Q: The target is a thioredoxin-like fold domain-containing protein from Saccharomycetales, possibly just one domain of it: MVSPKYAKSHILKIGNPTNPISVQLYLDYACPFSAKIFKKIDTELIPKLESKHRDAIQFEFLNVIQPWHPTSAIIHEVAIGYAKVYPENFWKYSAVLFDNTPNFYDVPMYDLSRKEITQKLINLAVDKLGADEAKLWEVLKIHEDNSGTDVTKDLKYFTRYHRTTGVHVTPTVFVDGIVVPNLESSTPVDKMVEILETFL

The starting binder is this nanobody: EVQLVESGGGLVQTGDSLRLSCAASGSISGLKWMAWFRQAPGKQRELVARVRSGGVTGYADFAKVRFTISRDTAKQTVYLQMSSLRPEDTAVYYCAVVLGSGPYWGQGTQVTVSS

This is the structural model for those sequences.
């Protein structure tokens, strides 16, 4: 389970569970297959679970930065920075980011600086979710002493988390710390429900 | 910490029954659930059945009719009663104990079902 420090932002509870199974989603915002599974979970699976299995399930979002997506580190940094300012809206911002994944592929980003990419991601939060740009820049400014941003320790936490768990591919789904390889981006929603029901 | 010892595997014929046992040594304080998984050659490990700490059971579709998971709390032991075995059930069967600290696995026991 993620640290309690990230519980408000990175854990989405279905209903008011007391002892849920924890469905852990290892995702990269820059990965097309992560976008596909997240959208299916957010728009189709979660509504079905609210109806059929309320109070039994929670989701954990586990940030994975894959280095063959050069923009990925910046995207996750802004997302976690958003979570520090607006923890209860992190899931919604993640949905906005996954809807915009093609905009952060190699070609569109090639000529942009880190600051320009950060500004585009902040603009998404402002335009789609009414975020305060100044508050987001407050946690996302680089420090002059090469120590990164106010988010750098959180990036290290999530990177160590997936490395310690042995996750190198996204998307990867675990239930209560056990990998469930047949929960993939291509898995039909009704099959996802059946698979999760075996853990209930 | 927690050590798991599976037993009861073996070579059987189609239609036979077999009972697997898994005993946990050490403290299982904070138990979430106990389970049986299986892995056939060339396939990924898959859930067969699980029992939650409160006694609620769950089964994969292939196991719902033919297999029964049960638990002896006093012995810290989980069982898998398998009936009407088929060649498709041939696999290494693994015991899992899931605590709040994460999963623990046994070394596995081979089940081979001949036609």
């Amino acid at each position: 389970m993620v640290s309690p420090k990230y519980a408000k932002s990175h854990i989405l509870k279905i209903g008011n569970p007391t002892n849920p199974i924890s469905v852990q989603l290892y995702l990269d915002y820059a990965c097309p297959f992560s976008a596909k599974i997240f959208k299916k979970i957010d728009t189709e699976l979660i509504p079905k679970l609210e109806s059929k299995h309320r109070d039994a399930i929670q989701f954990e979002f586990l940030n994975v930065i894959q280095p063959w997506h050069p923009t990925s580190a910046i995207i996750h940094e802004v997302a976690i920075g958003y979570a520090k300012v607006y923890p209860e809206n992190f899931w919604k911002y993640s949905a906005v980011l996954f809807d915009n994944t093609p905009n952060f592929y190699d070609v569109p980003m090639y000529d942009l600086s880190r600051k320009e990419i950060t500004q585009k991601l902040i603009n998404l939060a402002v335009d789609k979710l009414g975020a305060d740009e100044a508050k987001l820049w407050e946690v996302l400014k680089i420090h002059e002493d090469n120590s990164g941003t106010d988010v750098t320790k959180d990036l290290k936490y999530f990177t160590r988390y997936h490395r310690t768990t042995g996750v190198h591919v996204t998307p990867t789904v675990f239930v209560d710390g056990i990998v469930v390889p047949n929960l993939e981006s291509s898995t039909p929603v009704d099959k996802m429900v059946e698979i999760l029901e075996t853990f209930l | 910490e927690v050590q798991l010892v599976e037993s009861g595997g073996g070579l059987v014929q189609t239609g036979d029954s077999l009972r697997l046992s898994c005993a946990a040594s050490g403290s299982i304080s904070g138990l979430k659930w106990m389970a049986w998984f299986r892995q056939a050659p060339g396939k990924q490990r898959e859930l067969v059945a699980r029992v939650r700490s409160g006694g609620v059971t769950g089964y994969a579709d292939f196991a719902k009719v033919r297999f029964t998971i049960s638990r002896d709390t006093a012995k810290q032991t989980v069982y898998l009663q398998m009936s009407s075995l088929r060649p498709e059930d041939t696999a290494v069967y693994y015991c899992a104990v899931v605590l709040g600290s994460g999963p623990y696995w046994g070394q596995g026991t081979q089940v081979t079902v001949s036609s």

Where do they meet?

A: The site spans the target's strand residue V175, loop residues D176 to V179, P181, N182, E184 and L200, and helical residues E194 and E197 to F199. The nanobody's W33, F37, V98, P103 and W105 surround target I178, while its L47 and R50 meet the end of the helix. Numbering is sequential along each chain, with no antibody scheme. All structures, and the effect of every replacement, are inferred from computer predictions rather than measured.

Q: What does S53->G/G54->D do to the nanobody?

A: The modelled interaction gets weaker. Neither CDR2 position has a lasting target contact beforehand, and the variant cannot be placed reliably, so contacts don't explain the loss. The starting design remains the parent, meaning the best so far, on which each new design is built.

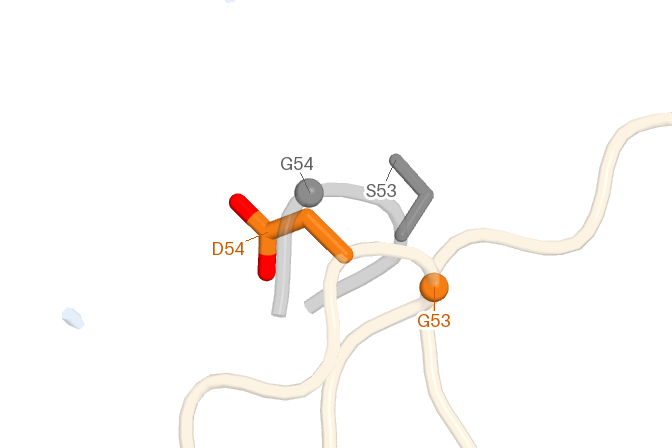
S53->G/G54->D is shown with old side chains gray and new ones orange; target residues, blue in the close-ups, are too distant to appear here. Dashes in these pictures mark polar contacts in a single prediction; the text goes by what most predictions agree on, which may be fewer bonds.

Q: How about W33->M/L99->V?

A: Predicted affinity is about unchanged, so the parent stays. In CDR1, W33 hydrogen-bonds to target D176 and lies against D176, I178 and F199. Methionine keeps the two hydrophobic contacts but gives up D176. Binder Q44 gains a hydrogen bond to the target's P181 backbone, while binder R50 and R52 lose contacts, so the effects may cancel. CDR3 position 99 has no steady contact either way.

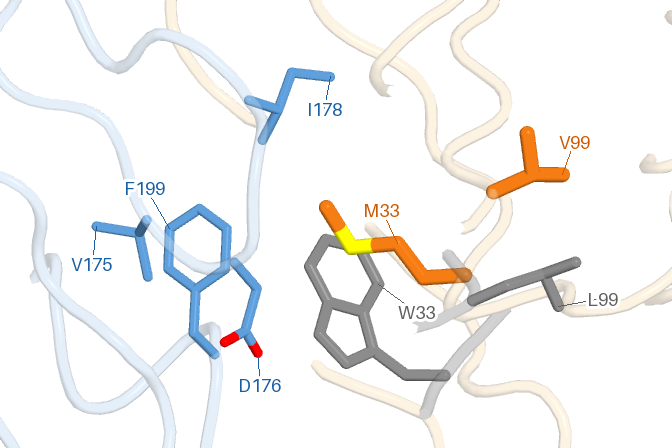
W33->M/L99->V is shown with target V175, D176, I178 and F199.

Q: And Y59->T/G100->K?

A: This design is expected to bind about as well as the parent, and isn't kept. CDR2 position 59 only grazes target T198, whether tyrosine or the smaller threonine. The new lysine in CDR3 finds no stable partner, just like the glycine before it.

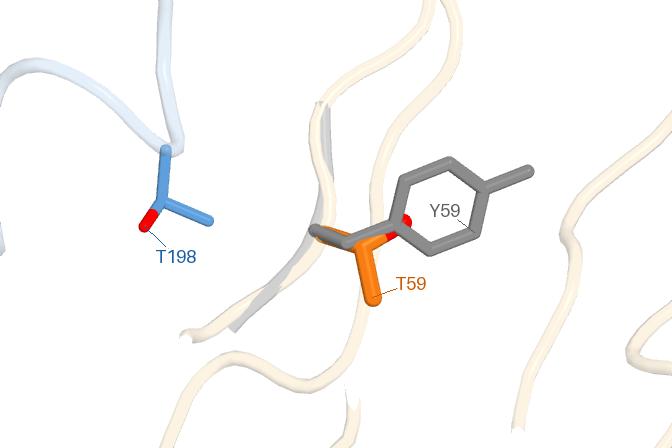
Y59->T appears beside target T198.

Q: What happens with W33->T/T57->I?

A: Predicted affinity falls, and the binding arrangement becomes uncertain. Threonine may be too short to cover target I178 and F199 as tryptophan does. T57 in CDR2 has no steady contact to lose, though its replacement could also contribute.

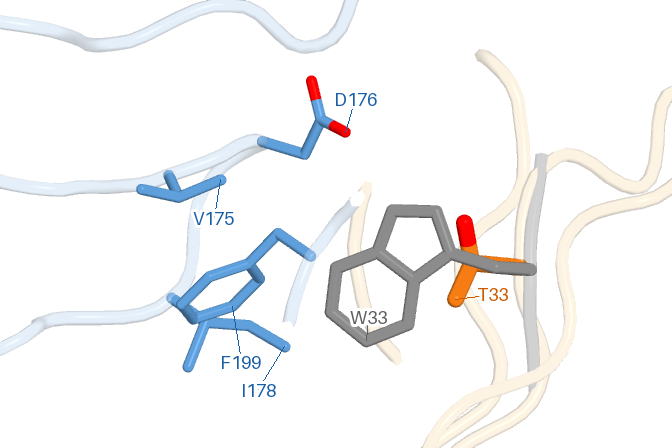
W33->T is overlaid on the parent's pose, with target V175, D176, I178 and F199.

Q: What about K32->S/V56->F?

A: It is expected to be a weaker binder, with no dependable placement. Serine cannot keep the salt bridge from CDR1's K32 to target D176, and phenylalanine adds bulk where CDR2's V56 just brushes target L200. Either could be responsible.

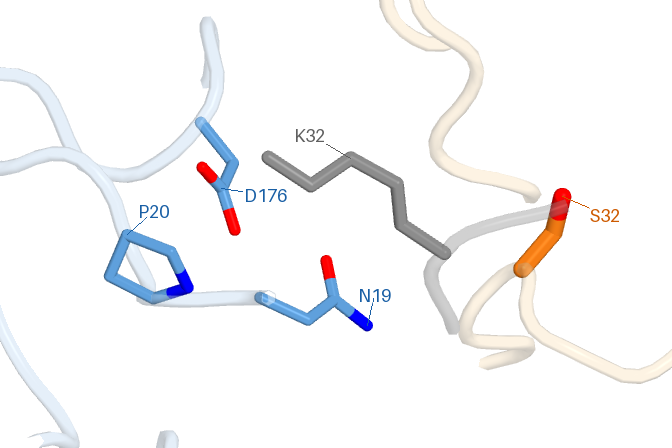
K32->S is overlaid on the parent's pose, with target N19, P20 and D176.

Q: How does W33->M/Y59->T fare?

A: It is predicted to bind far more tightly and becomes the parent. M33 rests against target I178 and F199 without tryptophan's hydrogen bond to D176, and T59 still grazes target T198. Binder Q44 gains a hydrogen bond to the target's P181 backbone and contact with N182, while binder V98 reaches target G177. Lost are K32's salt bridge, R50's packing against target L200 and R52's bond to the target's N19 backbone.

Flexible methionine may let the nanobody settle closer to the loop. Neither replacement helps in its earlier pairing, so the gain may need both.

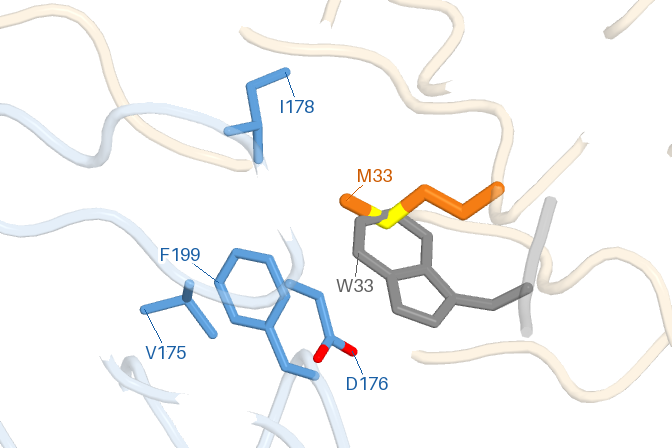
W33->M is shown among target V175, D176, I178 and F199.

Q: From that parent, what does R52->Y/P103->Y do?

A: The modelled interaction gets much weaker, and no clear pose emerges. In this parent, CDR2's R52 forms a salt bridge with target D176 and a hydrogen bond to the F199 backbone, while CDR3's P103 sits against target I178. One tyrosine removes the positive charge, and the other may crowd I178.

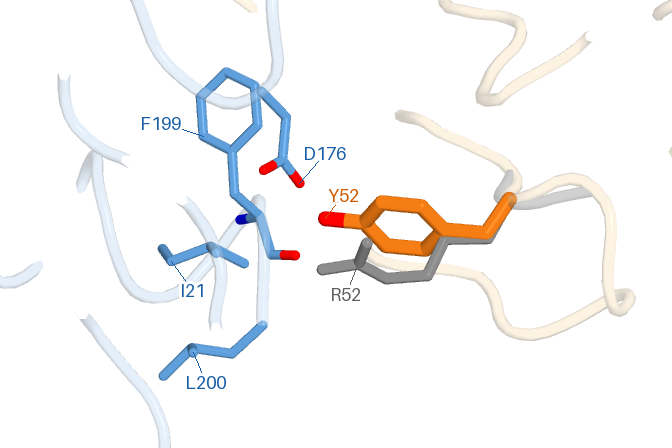
R52->Y is overlaid on the parent's pose, with target I21, D176, F199 and L200.

Q: And M33->Y/G58->Q?

A: Predicted affinity falls sharply, leaving the pose unresolved. A rigid ring with a polar hydroxyl may fit target I178 and F199 less well than methionine. Glutamine also adds a side chain in CDR2 where G58 skims target T198, so the blame can't be divided.

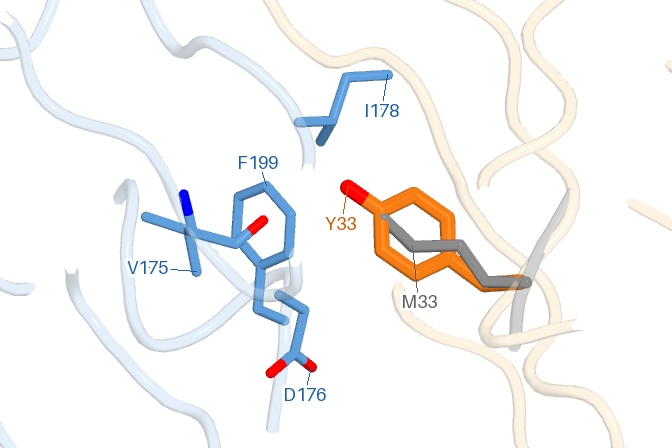
M33->Y is overlaid on the parent's pose, with target V175, D176, I178 and F199.

Q: What comes of G58->A/A96->G?

A: The design is expected to be a much weaker binder, and its placement is unreliable. G58 only lightly touches target T198, as CDR3's A96 does target I178, which hardly explains so large a loss. Adding a methyl group at one position and removing one at the other might disturb the nanobody's own shape.

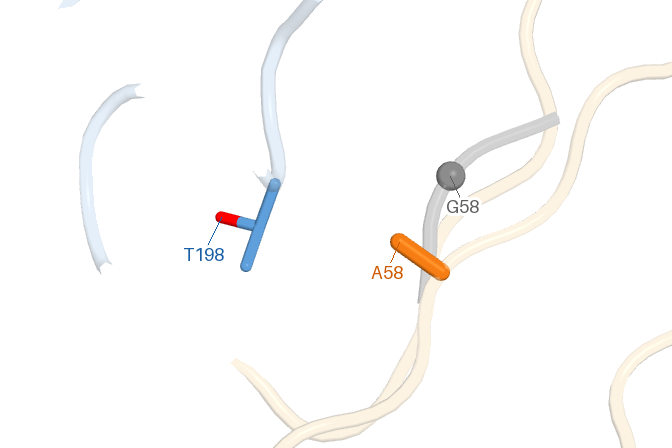
G58->A appears beside target T198.

Q: What does S53->G/G54->D do on the current parent?

A: Predicted affinity rises greatly, and this becomes the parent. Neither position contacts the target steadily, before or after. Elsewhere, binder M33 gains contact with target D176, and binder R52 loses its hydrogen bond to the target's F199 backbone. Moving the glycine may reshape the CDR2 turn, but the contacts don't establish that. The same pair weakens the modelled interaction of the starting design, so its effect depends on the surrounding sequence.

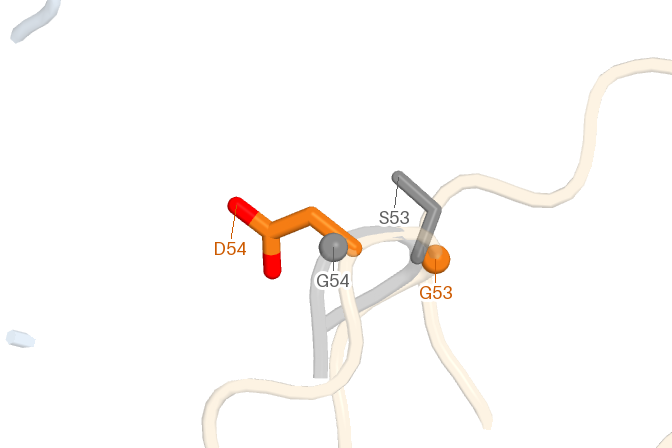
S53->G/G54->D is shown with no target residue near enough to draw.

Q: How about A96->F/V98->L?

A: It is predicted to bind far more weakly, without a settled pose. In the parent's CDR3, V98 fits against target G177 and I178, and A96 just reaches I178. Both replacements add volume, which may overfill the space around that isoleucine.

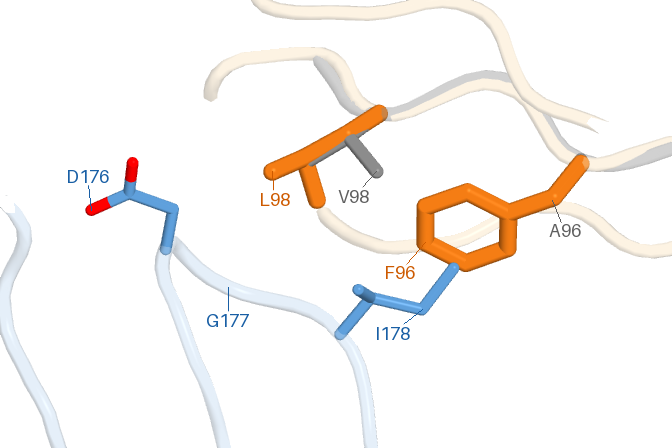
A96->F/V98->L is overlaid on the parent's pose, with target D176, G177 and I178.

Q: And T59->Y/L99->V?

A: The modelled interaction gets weaker. The restored tyrosine brushes target T198 just as threonine does, and position 99 still lacks a steady contact, so contacts offer no explanation. The result fits a preference for T59, although V99 could be the cause.

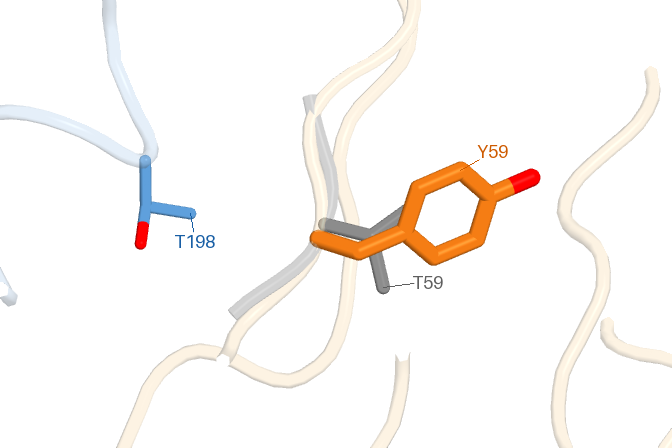
T59->Y appears beside target T198.

Q: What is the effect of G58->Y/T59->N?

A: Predicted affinity falls steeply, and the complex has no trustworthy arrangement. Both parent residues make only glancing contact with target T198. Every design replacing G58 has fared badly, hinting that CDR2 needs glycine's small size or backbone freedom there, but each carries a second replacement.

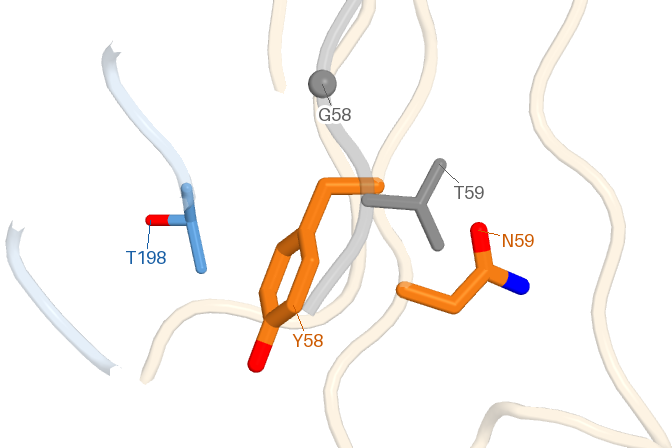
G58->Y/T59->N is shown with target T198.

Q: What about M33->K/P103->N?

A: This is expected to be a far weaker binder, with its position on the target unclear. M33 lies against target D176, I178 and F199, and P103 against I178. Lysine could in principle pair with D176, but putting a charge and a polar amide beside hydrophobic side chains probably costs more.

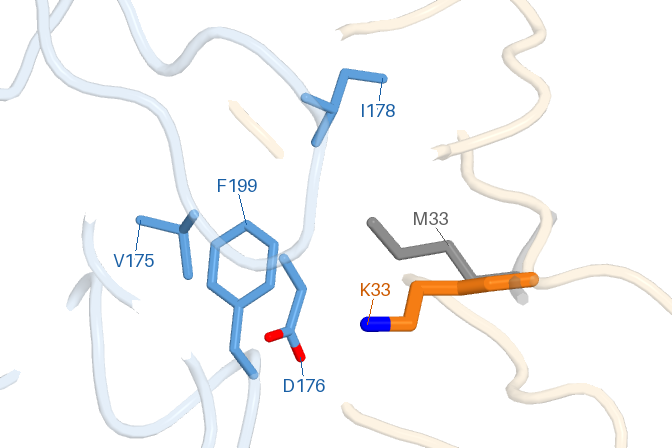
M33->K is overlaid on the parent's pose, with target V175, D176, I178 and F199.

Q: And G58->D/P103->L?

A: The modelled interaction gets much weaker, again with no reliable placement. Aspartate brings bulk and negative charge near target T198, on an already acidic helix. Leucine stays hydrophobic, but lacks the ring that may hold CDR3 in shape against target I178.

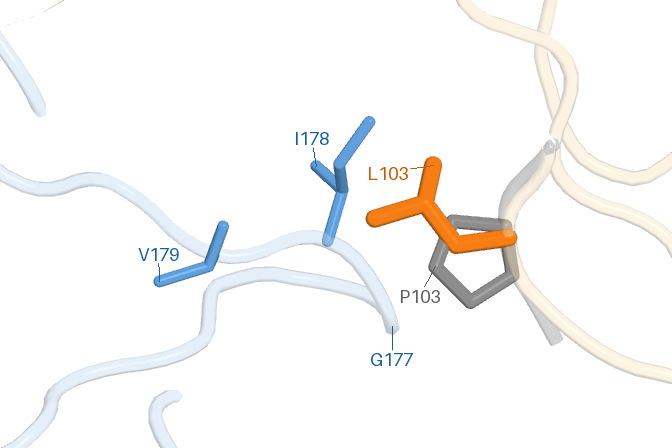
P103->L is overlaid on the parent's pose, with target G177, I178 and V179.

Q: How does T59->I/V98->I turn out?

A: It is predicted to bind much more weakly. I59 grazes target T198 as before. I98 keeps valine's contact with target I178 but loses G177, and binder M33 loses its packing against target D176 and I178. The extra carbon at 98 may nudge the loop away, though a role for I59 can't be excluded.

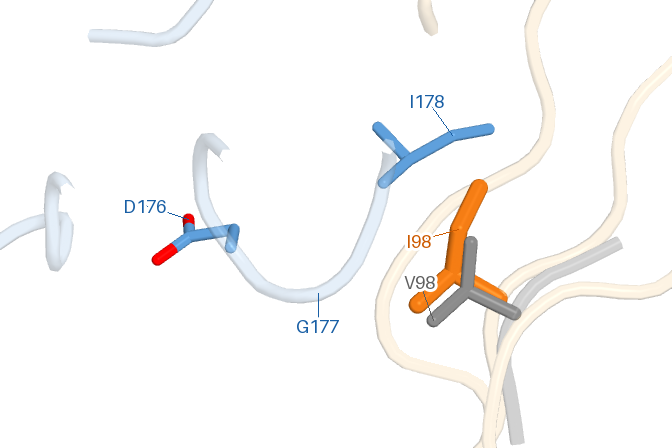
V98->I is shown with target D176, G177 and I178.

Q: Which design is best overall?

A: The one carrying W33->M/S53->G/G54->D/Y59->T, which has a confidently modelled interface and is predicted to bind far more tightly than the start: EVQLVESGGGLVQTGDSLRLSCAASGSISGLKMMAWFRQAPGKQRELVARVRGDGVTGTADFAKVRFTISRDTAKQTVYLQMSSLRPEDTAVYYCAVVLGSGPYWGQGTQVTVSS

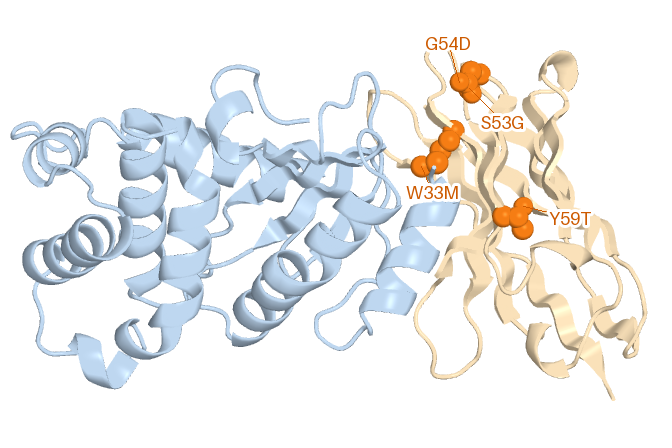
The whole final complex shows the target in pale blue and the binder in pale orange, with side chains that differ from the start as orange spheres.

Q: So what does this target want from a binder?

A: The predictions favor a closely fitted hydrophobic surface around target I178, formed by binder M33, F37, V98, P103 and W105, with M33 and L47 also covering target F199. Polar side chains hold the target's backbone: binder R50 at T198, F199 and L200, and binder Q44 at P181. Of these, F37, Q44, L47, R50 and W105 are never varied, so their support comes from contacts alone.

The favored combination has flexible, nonpolar methionine at 33, compact A96, V98 and P103, and a CDR2 with R52, G58 and T59. G53 and D54 help once M33 and T59 are present. Designs fare worse with threonine, tyrosine or lysine at 33, any tested side chain at 58, or extra bulk around target I178. Since replacements come in pairs, these are patterns to avoid rather than verdicts on single residues.